Client: Which surface of the target does this binder cover?

Consultant: It lies across a largely hydrophobic sheet on a Streptomyces cupin, reaching the acidic residues at its edges and the target's C-terminal tail. Structures and outcomes here are all computed, so each verdict reflects a predicted interface and no measured affinity.

Client: Here is the target: MAQVQSAQHSNTEIPDELRGKTPGRHYGTAGTKLLFEDESTRVWLLELQPGDASEWHEHPWDYVFVVDHPGQVRLEYEDGEIEDQDDFIGEVVHRRRGKPHRLVNRGDRFYRNVVVEFLGQAPPAKWPPADTK

And here is the starting minibinder, 69 residues long: SPDTEIELTVKKDEGTKEIIVTIIIKNKTRQITIEIEITKEGVNAIIKVTVKEKDKIIINYLDEFYPRQ

This is the structural model for those sequences.
Amino acid sequence: MAQVQSAQHSNTEIPDELRGKTPGRHYGTAGTKLLFEDESTRVWLLELQPGDASEWHEHPWDYVFVVDHPGQVRLEYEDGEIEDQDDFIGEVVHRRRGKPHRLVNRGDRFYRNVVVEFLGQAPPAKWPPADTK
Amino acid sequence: SPDTEIELTVKKDEGTKEIIVTIIIKNKTRQITIEIEITKEGVNAIIKVTVKEKDKIIINYLDEFYPRQ
């Protein structure tokens, strides 16, 4: 059974990483084009030209992204943490809710992914691998 | 309905190189299906979102996104 249990999404305490906003910084969205939204789910397209960055944004809930235009990207967190990634076509990654960050296209070609946010729900902790390698 | 179930599958056709990612978010009364079809090394992405409620389709969204602009 790949995904039977919902994660604990009701929490009266907000983790410190979700509260770590920088004063005066604009906080925006996970993607560049909104494709679908309802009470449980939000779907974005994120398109980044070389050198572009997404807006600084929050992830108060878990999300998945699916890469359809591969590239070299970097997650930059407000506390200075950096996480470089070489995303490949068809890659599917589940990420936990977390502190504000932005995604930078550090490569020399167009990058695009689809972001699916699970509003108020989290996938199971041991969600099956989505790797298509 | 108490709990939402989330399922994810990835299918890759070795001949055509097409990749289909399907994400299903469902509870007792409602199901959202997101299908992301990636063709020919990302030349196009086809994204389909279907919402069913009580076995009726109430939203059926489909769009095609071309490579870089």

What happens with E5→L and K12→Y in strand 1, plus I38→Y in strand 3?

Consultant: This candidate is predicted to impair binding severely and is set aside. In the starting binder, E5 has no stable partner, K12 hydrogen-bonds to the backbone of target T132, and I38 rests against target D68 and I89. The mutant cannot be placed reliably, so no single mutation can be blamed.

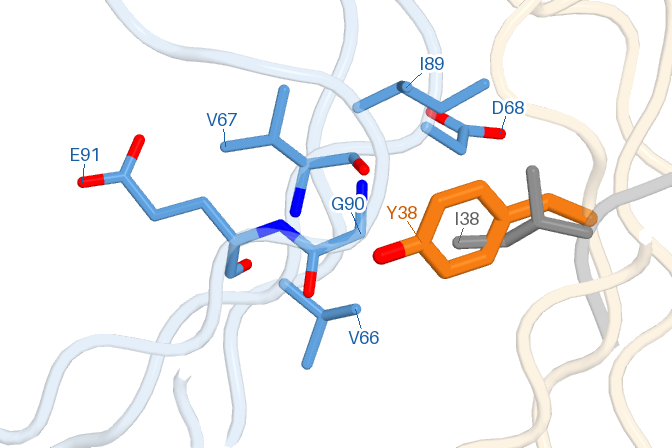
I38→Y overlaid on the earlier pose, with the old side chain gray, the new one orange, and target residues including D68, I89 and G90 blue. In every panel, a dashed line is a polar contact in that particular model; the description keeps to bonds found in a majority of the models.

Client: What about A45→I and I46→K in strand 4?

Consultant: The pair is predicted to improve binding, giving the best design so far. Binder position 45 meets target D68 before and after, while 46 has no lasting contact either way. Isoleucine may fill space better and suit a strand better than alanine, but the contacts do not explain the gain; binder F65 even loses a backbone hydrogen bond to target R112.

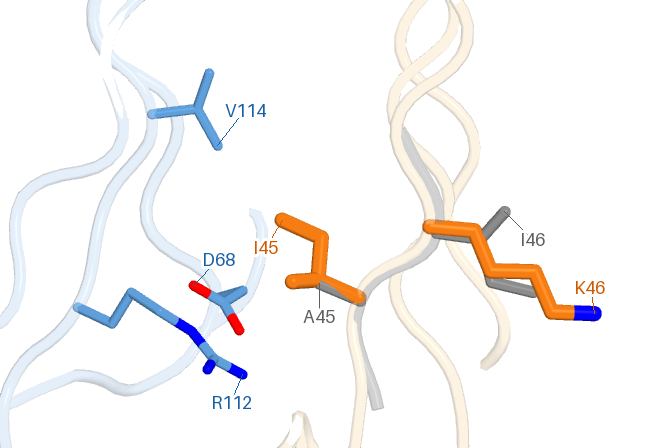
A45→I and I46→K, with target D68, R112 and V114.

Client: And E7→M in strand 1?

Consultant: Predicted binding is essentially unchanged, so E7 stays. The glutamate only grazes target W127 and the methionine only grazes target K126, suggesting a peripheral position.

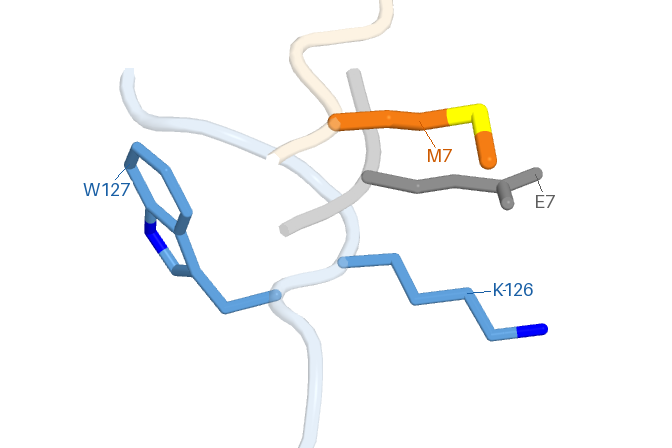
E7→M beside target K126 and W127.

Client: How do S1→Y at the N-terminus and I59→T and Y61→Q in strand 5 fare?

Consultant: Together they are predicted to improve binding, and all three carry forward. Binder position 1 trades a backbone hydrogen bond to target Q121 for glancing contacts with E39, G120 and Q121. Positions 59 and 61 let go of target F36 and L35, respectively. Meanwhile, binder I45 shifts from target D68 to L35 and V114, and binder V43 takes over at D68. Hydrophobic partners suit isoleucine, which may explain the gain, though no mutation can be credited alone.

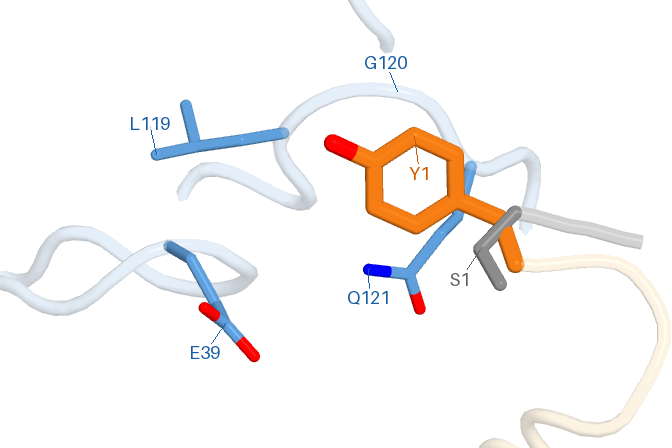
S1→Y with target E39, G120 and Q121.

Client: What does G42→Y in strand 4 do?

Consultant: It is predicted to impair binding, so glycine stays. G42 brushes target D68 and R112, whereas tyrosine finds no stable partner. Binder Y66 also loses its backbone hydrogen bond to target R112, and binder R68 its salt bridge to target D68. The backbone here may need glycine's flexibility or small size.

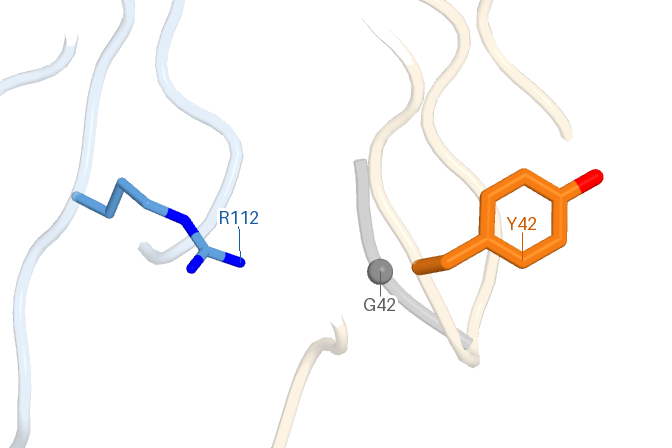
G42→Y with target R112.

Client: Suppose we combine I23→F in strand 2, I38→H in strand 3 and L62→F in strand 5?

Consultant: Binding is predicted to stay about level, and none is kept. Binder F23 adds target V64, V66 and W127 to the V116 and F118 that isoleucine reaches. H38 keeps target I89, adds G90 and hydrogen-bonds to D68, while F62 leaves target L35 for A2. Binder I45 loses target V114, so gains and losses may cancel.

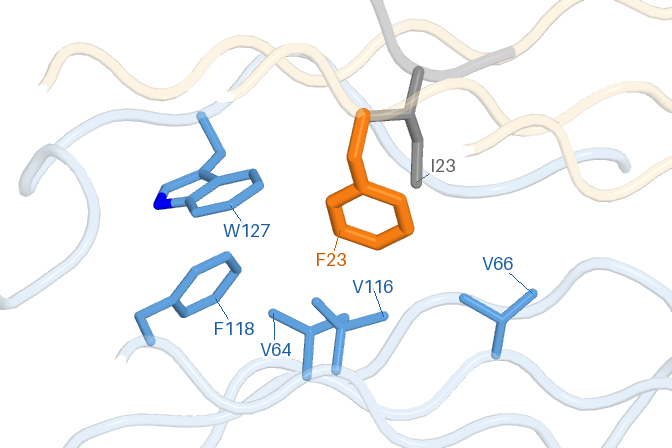
I23→F among target V64, V66, V116, F118 and W127.

Client: How about I38→R with Y66→F in strand 5?

Consultant: They are predicted to impair binding greatly and are dropped. In the best design so far, I38 contacts target I89, while Y66 lies against target L45 and hydrogen-bonds to K33 and, through its backbone, R112. Phenylalanine lacks the hydroxyl for K33, and arginine brings charge toward a hydrophobic partner. Either could matter, but the mutant has no trustworthy placement to check.

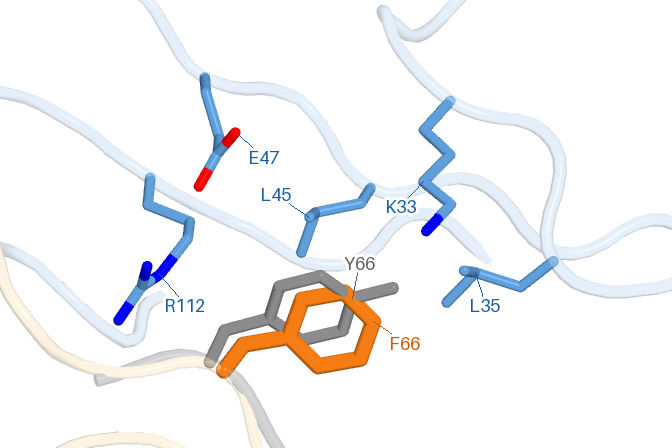
Y66→F overlaid on the earlier pose, with target K33, L45 and R112.

Client: And R30→N in strand 3?

Consultant: This mutation is predicted to impair binding, so R30 remains. Arginine forms a salt bridge with target D38, while the shorter, neutral asparagine only skims D38 and E39. That acidic edge appears to favor a long, positive side chain.

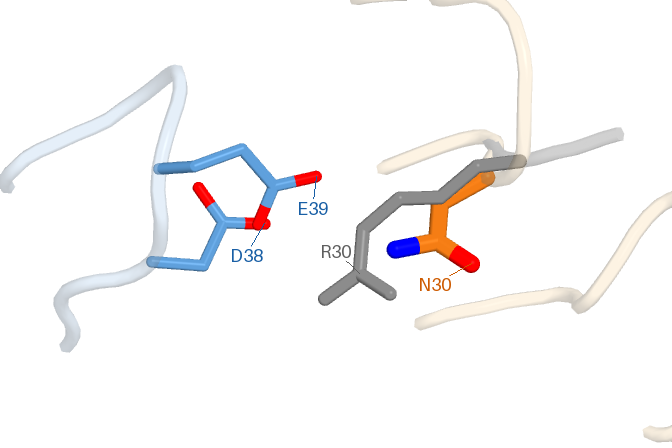
R30→N beside target D38 and E39.

Client: What comes of I25→H in strand 2, I32→M in strand 3 and Y66→V?

Consultant: The trio is predicted to impair binding sharply and is discarded. The binder sits differently: position 25 loses target T41 and F118, 32 moves from target F36 to V66, D68 and V114, and 66 exchanges its usual partners for faint contact with target D62 and H94. Changing several anchors at once may unseat it.

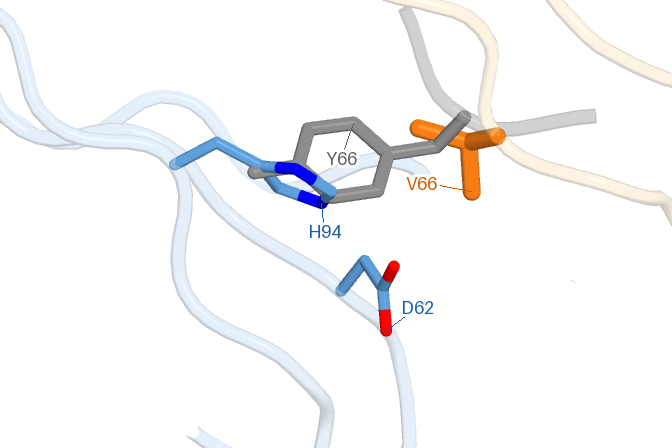
Y66→V in an overlay of the two binders, with target D62 and H94.

Client: What about G42→Q?

Consultant: Glutamine is predicted to impair binding and is not kept. Like tyrosine, it gives up glycine's light contacts with target D68 and R112 and makes no lasting ones itself. Two quite different replacements faring worse suggests that glycine itself matters.

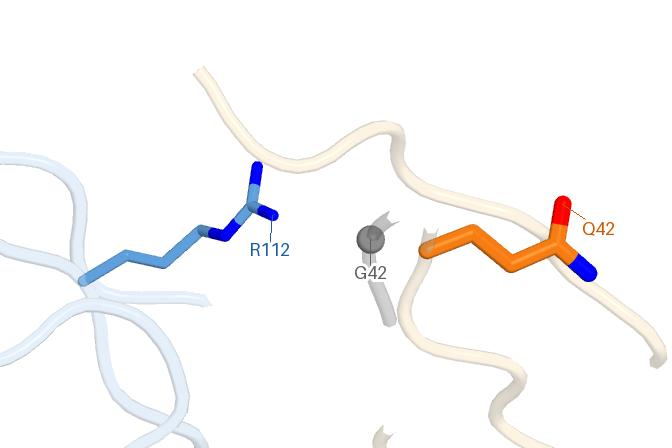
G42→Q with target R112.

Client: And L8→G in strand 1, E64→P in strand 5 and Q69→M at the C-terminus?

Consultant: This candidate is predicted to impair binding heavily, so the best design so far stands. There, L8 nestles against target V64, V92 and W127, E64 forms a salt bridge with target K33, and Q69 meets target F110 and makes a backbone hydrogen bond to H69. The mutant's placement is uncertain. Glycine removes a hydrophobic side chain, and both glycine and proline can disrupt strands, so the fold may suffer too.

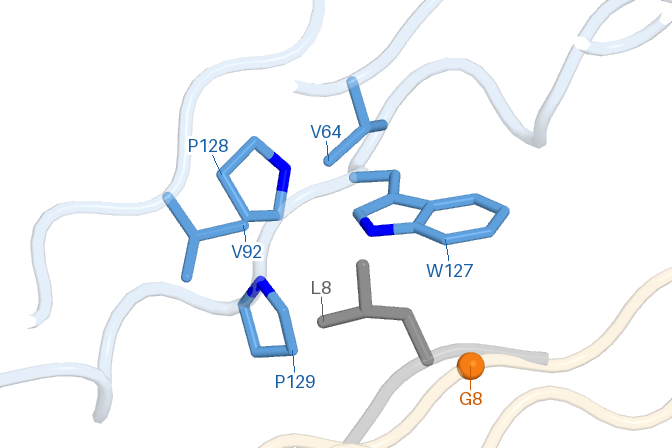
L8→G overlaid on the earlier pose, with target V64, V92 and W127.

Client: What does V49→R in strand 4 do?

Consultant: It is predicted to improve binding and joins the best design so far. Valine contacts only target F36. Arginine retains that contact and adds salt bridges to target D38 and E39. Its hydrocarbon stem probably stands in for valine while its charged tip reaches the acidic edge.

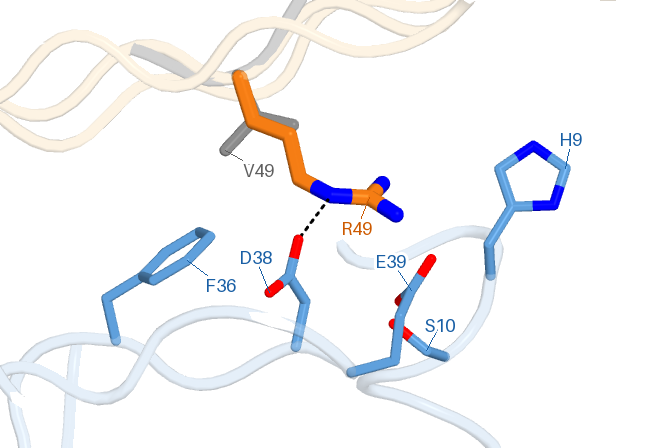
V49→R in an overlay of the two binders, with target F36, D38 and E39.

Client: And Q61→L?

Consultant: The prediction hardly moves, so Q61 stays. Neither side chain engages the target consistently, so added hydrophobicity seems to have nothing to act on.

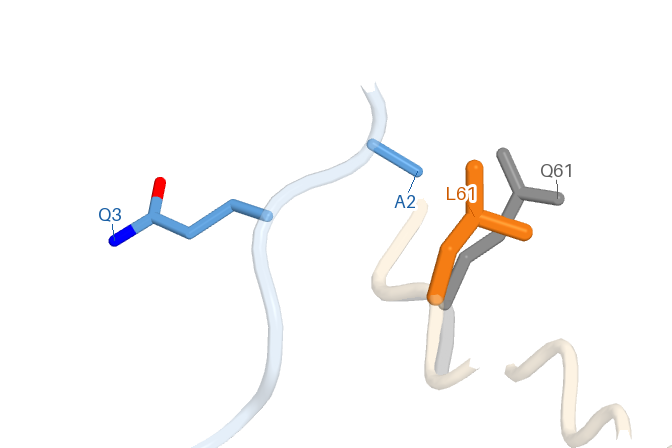
Q61→L with target A2 and Q3.

Client: How does I32→E fare alongside I45→Y?

Consultant: The combination is predicted to impair binding severely, and neither is retained. In an altered pose, binder position 32 loses target F36, while 45 leaves target L35 and V114 for F118 and hydrogen bonds to T41 and the S40 backbone. Charge at one hydrophobic site and bulk at another may both contribute.

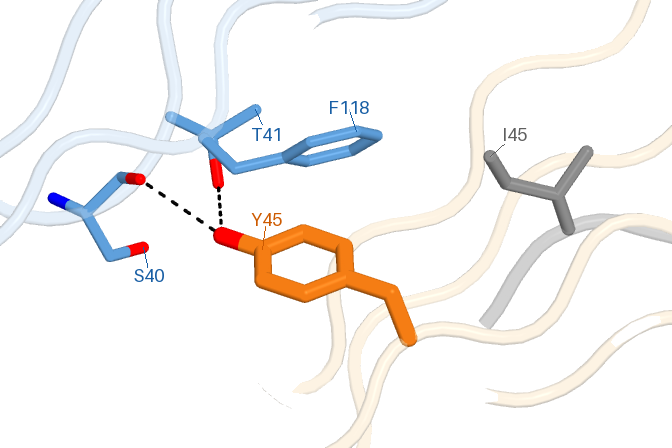
I45→Y in an overlay of the two binders, with target S40, T41 and F118.

Client: What about K12→D, I38→E and Y66→L?

Consultant: These are predicted to impair binding greatly and are left out. The binder is repositioned, with residue 12 losing its hydrogen bond to the target K133 backbone and landing near the like-charged D38. Residue 38 swaps target I89 for a hydrogen bond to S40, and 66 abandons target K33, L45 and R112 for D62, H94 and F118. Every candidate replacing Y66 fares far worse, though none changes it alone.

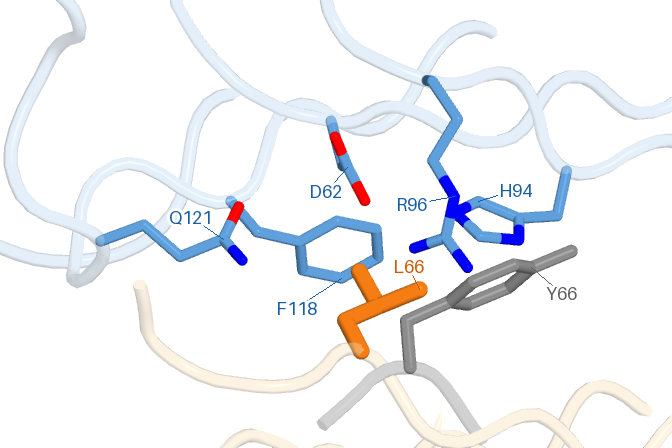
Y66→L in an overlay of the two binders, with target D62, H94 and F118.

Client: And L62→I?

Consultant: No appreciable change in binding is predicted, so leucine stays. A marginal contact with target L35 gives way to packing against F36, apparently an even trade between similar side chains.

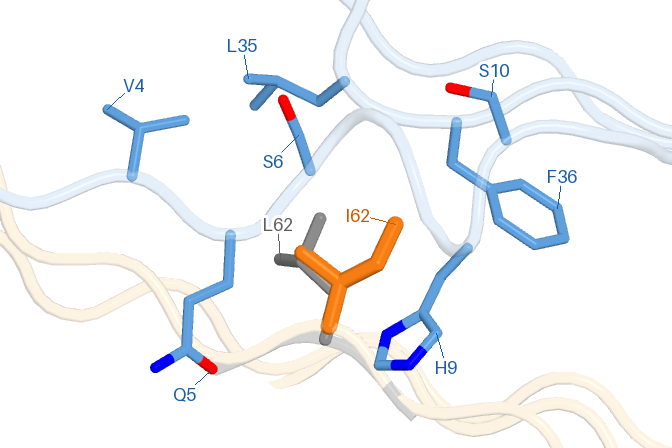
L62→I with target residues including L35 and F36.

Client: What happens with Q61→W and L62→T?

Consultant: The pair is predicted to impair binding sharply and is not adopted. The binder docks differently, position 62 loses its slight contact with target L35, and neither new residue finds a stable partner. Such small local changes do not explain so large an effect.

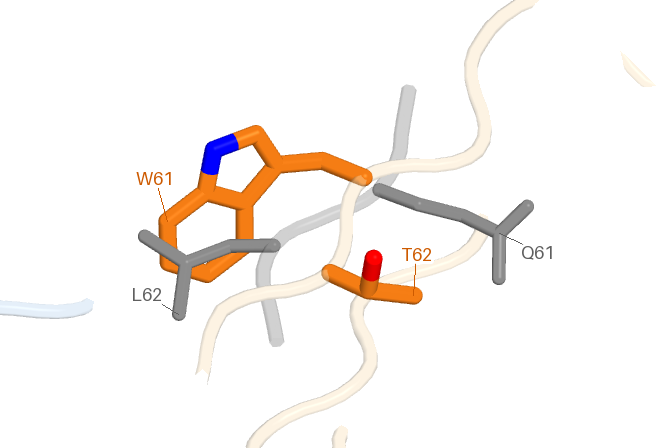
Q61→W and L62→T in an overlay of the two binders.

Client: How about I23→T, E53→L in strand 4, and Q69→M?

Consultant: They are predicted to impair binding severely, and none carries forward. With the binder displaced, position 23 leaves target V116 and F118 for D68, and 69 loses target H69 and F110. Position 53 has no lasting contact either way. A small polar residue plausibly suits the hydrophobic sheet poorly, but its effect is not isolated.

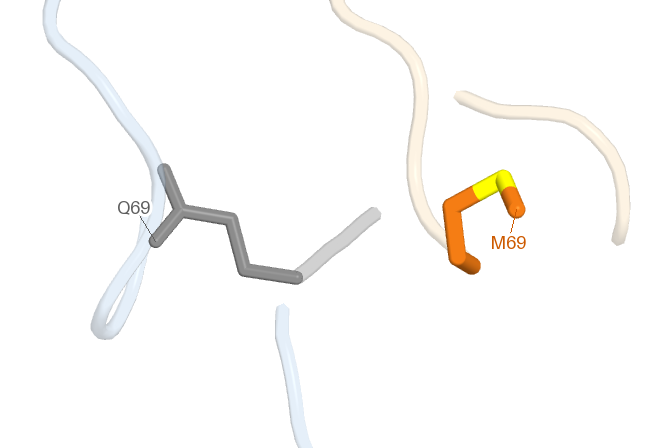
Q69→M in an overlay of the two binders.

Client: Which design ranks highest overall?

Consultant: The one carrying S1→Y, A45→I, I46→K, V49→R, I59→T and Y61→Q. It is predicted to bind far better than the start, with a confidently modelled interface.

Its sequence is: YPDTEIELTVKKDEGTKEIIVTIIIKNKTRQITIEIEITKEGVNIKIKRTVKEKDKIITNQLDEFYPRQ

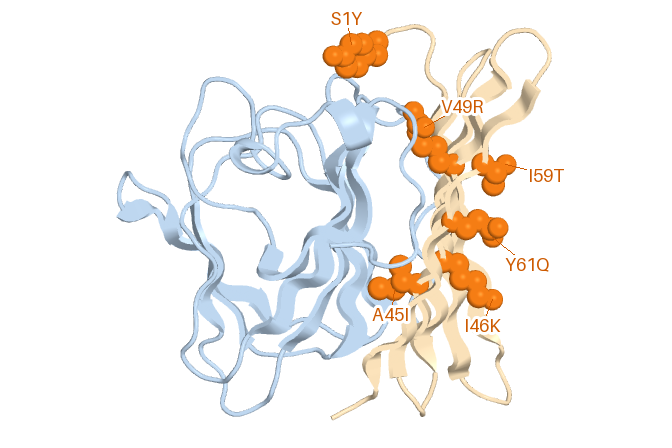
The final complex, with the target pale blue, the binder pale orange and side chains that differ from the start as orange spheres.

Client: So what does this target want from a binder?

Consultant: The predictions favor a hydrophobic face with polar anchors around it. Binder I6, L8, V21, I23 and I25 cover target V66, V92, V116, F118 and W127. Binder I32, I34, I36, I38, I45 and I47 extend that face over target L35, F36, V43, I89 and V114.

At the acidic edge, they favor arginines at binder 30 and 49 facing target D38 and E39. Single mutations support both, as well as glycine at binder 42. Less directly, they support binder Y66, whose ring and hydroxyl suit target L45 and K33, and the neighboring backbone hydrogen bonds to target R112 and H69.

They argue against large side chains at binder 42 and a short, neutral one at 30. Combined mutations also caution against replacing Y66, putting acidic or small polar residues on the hydrophobic face, or introducing strand-breaking residues. Extra contacts alone do not ensure better predicted binding.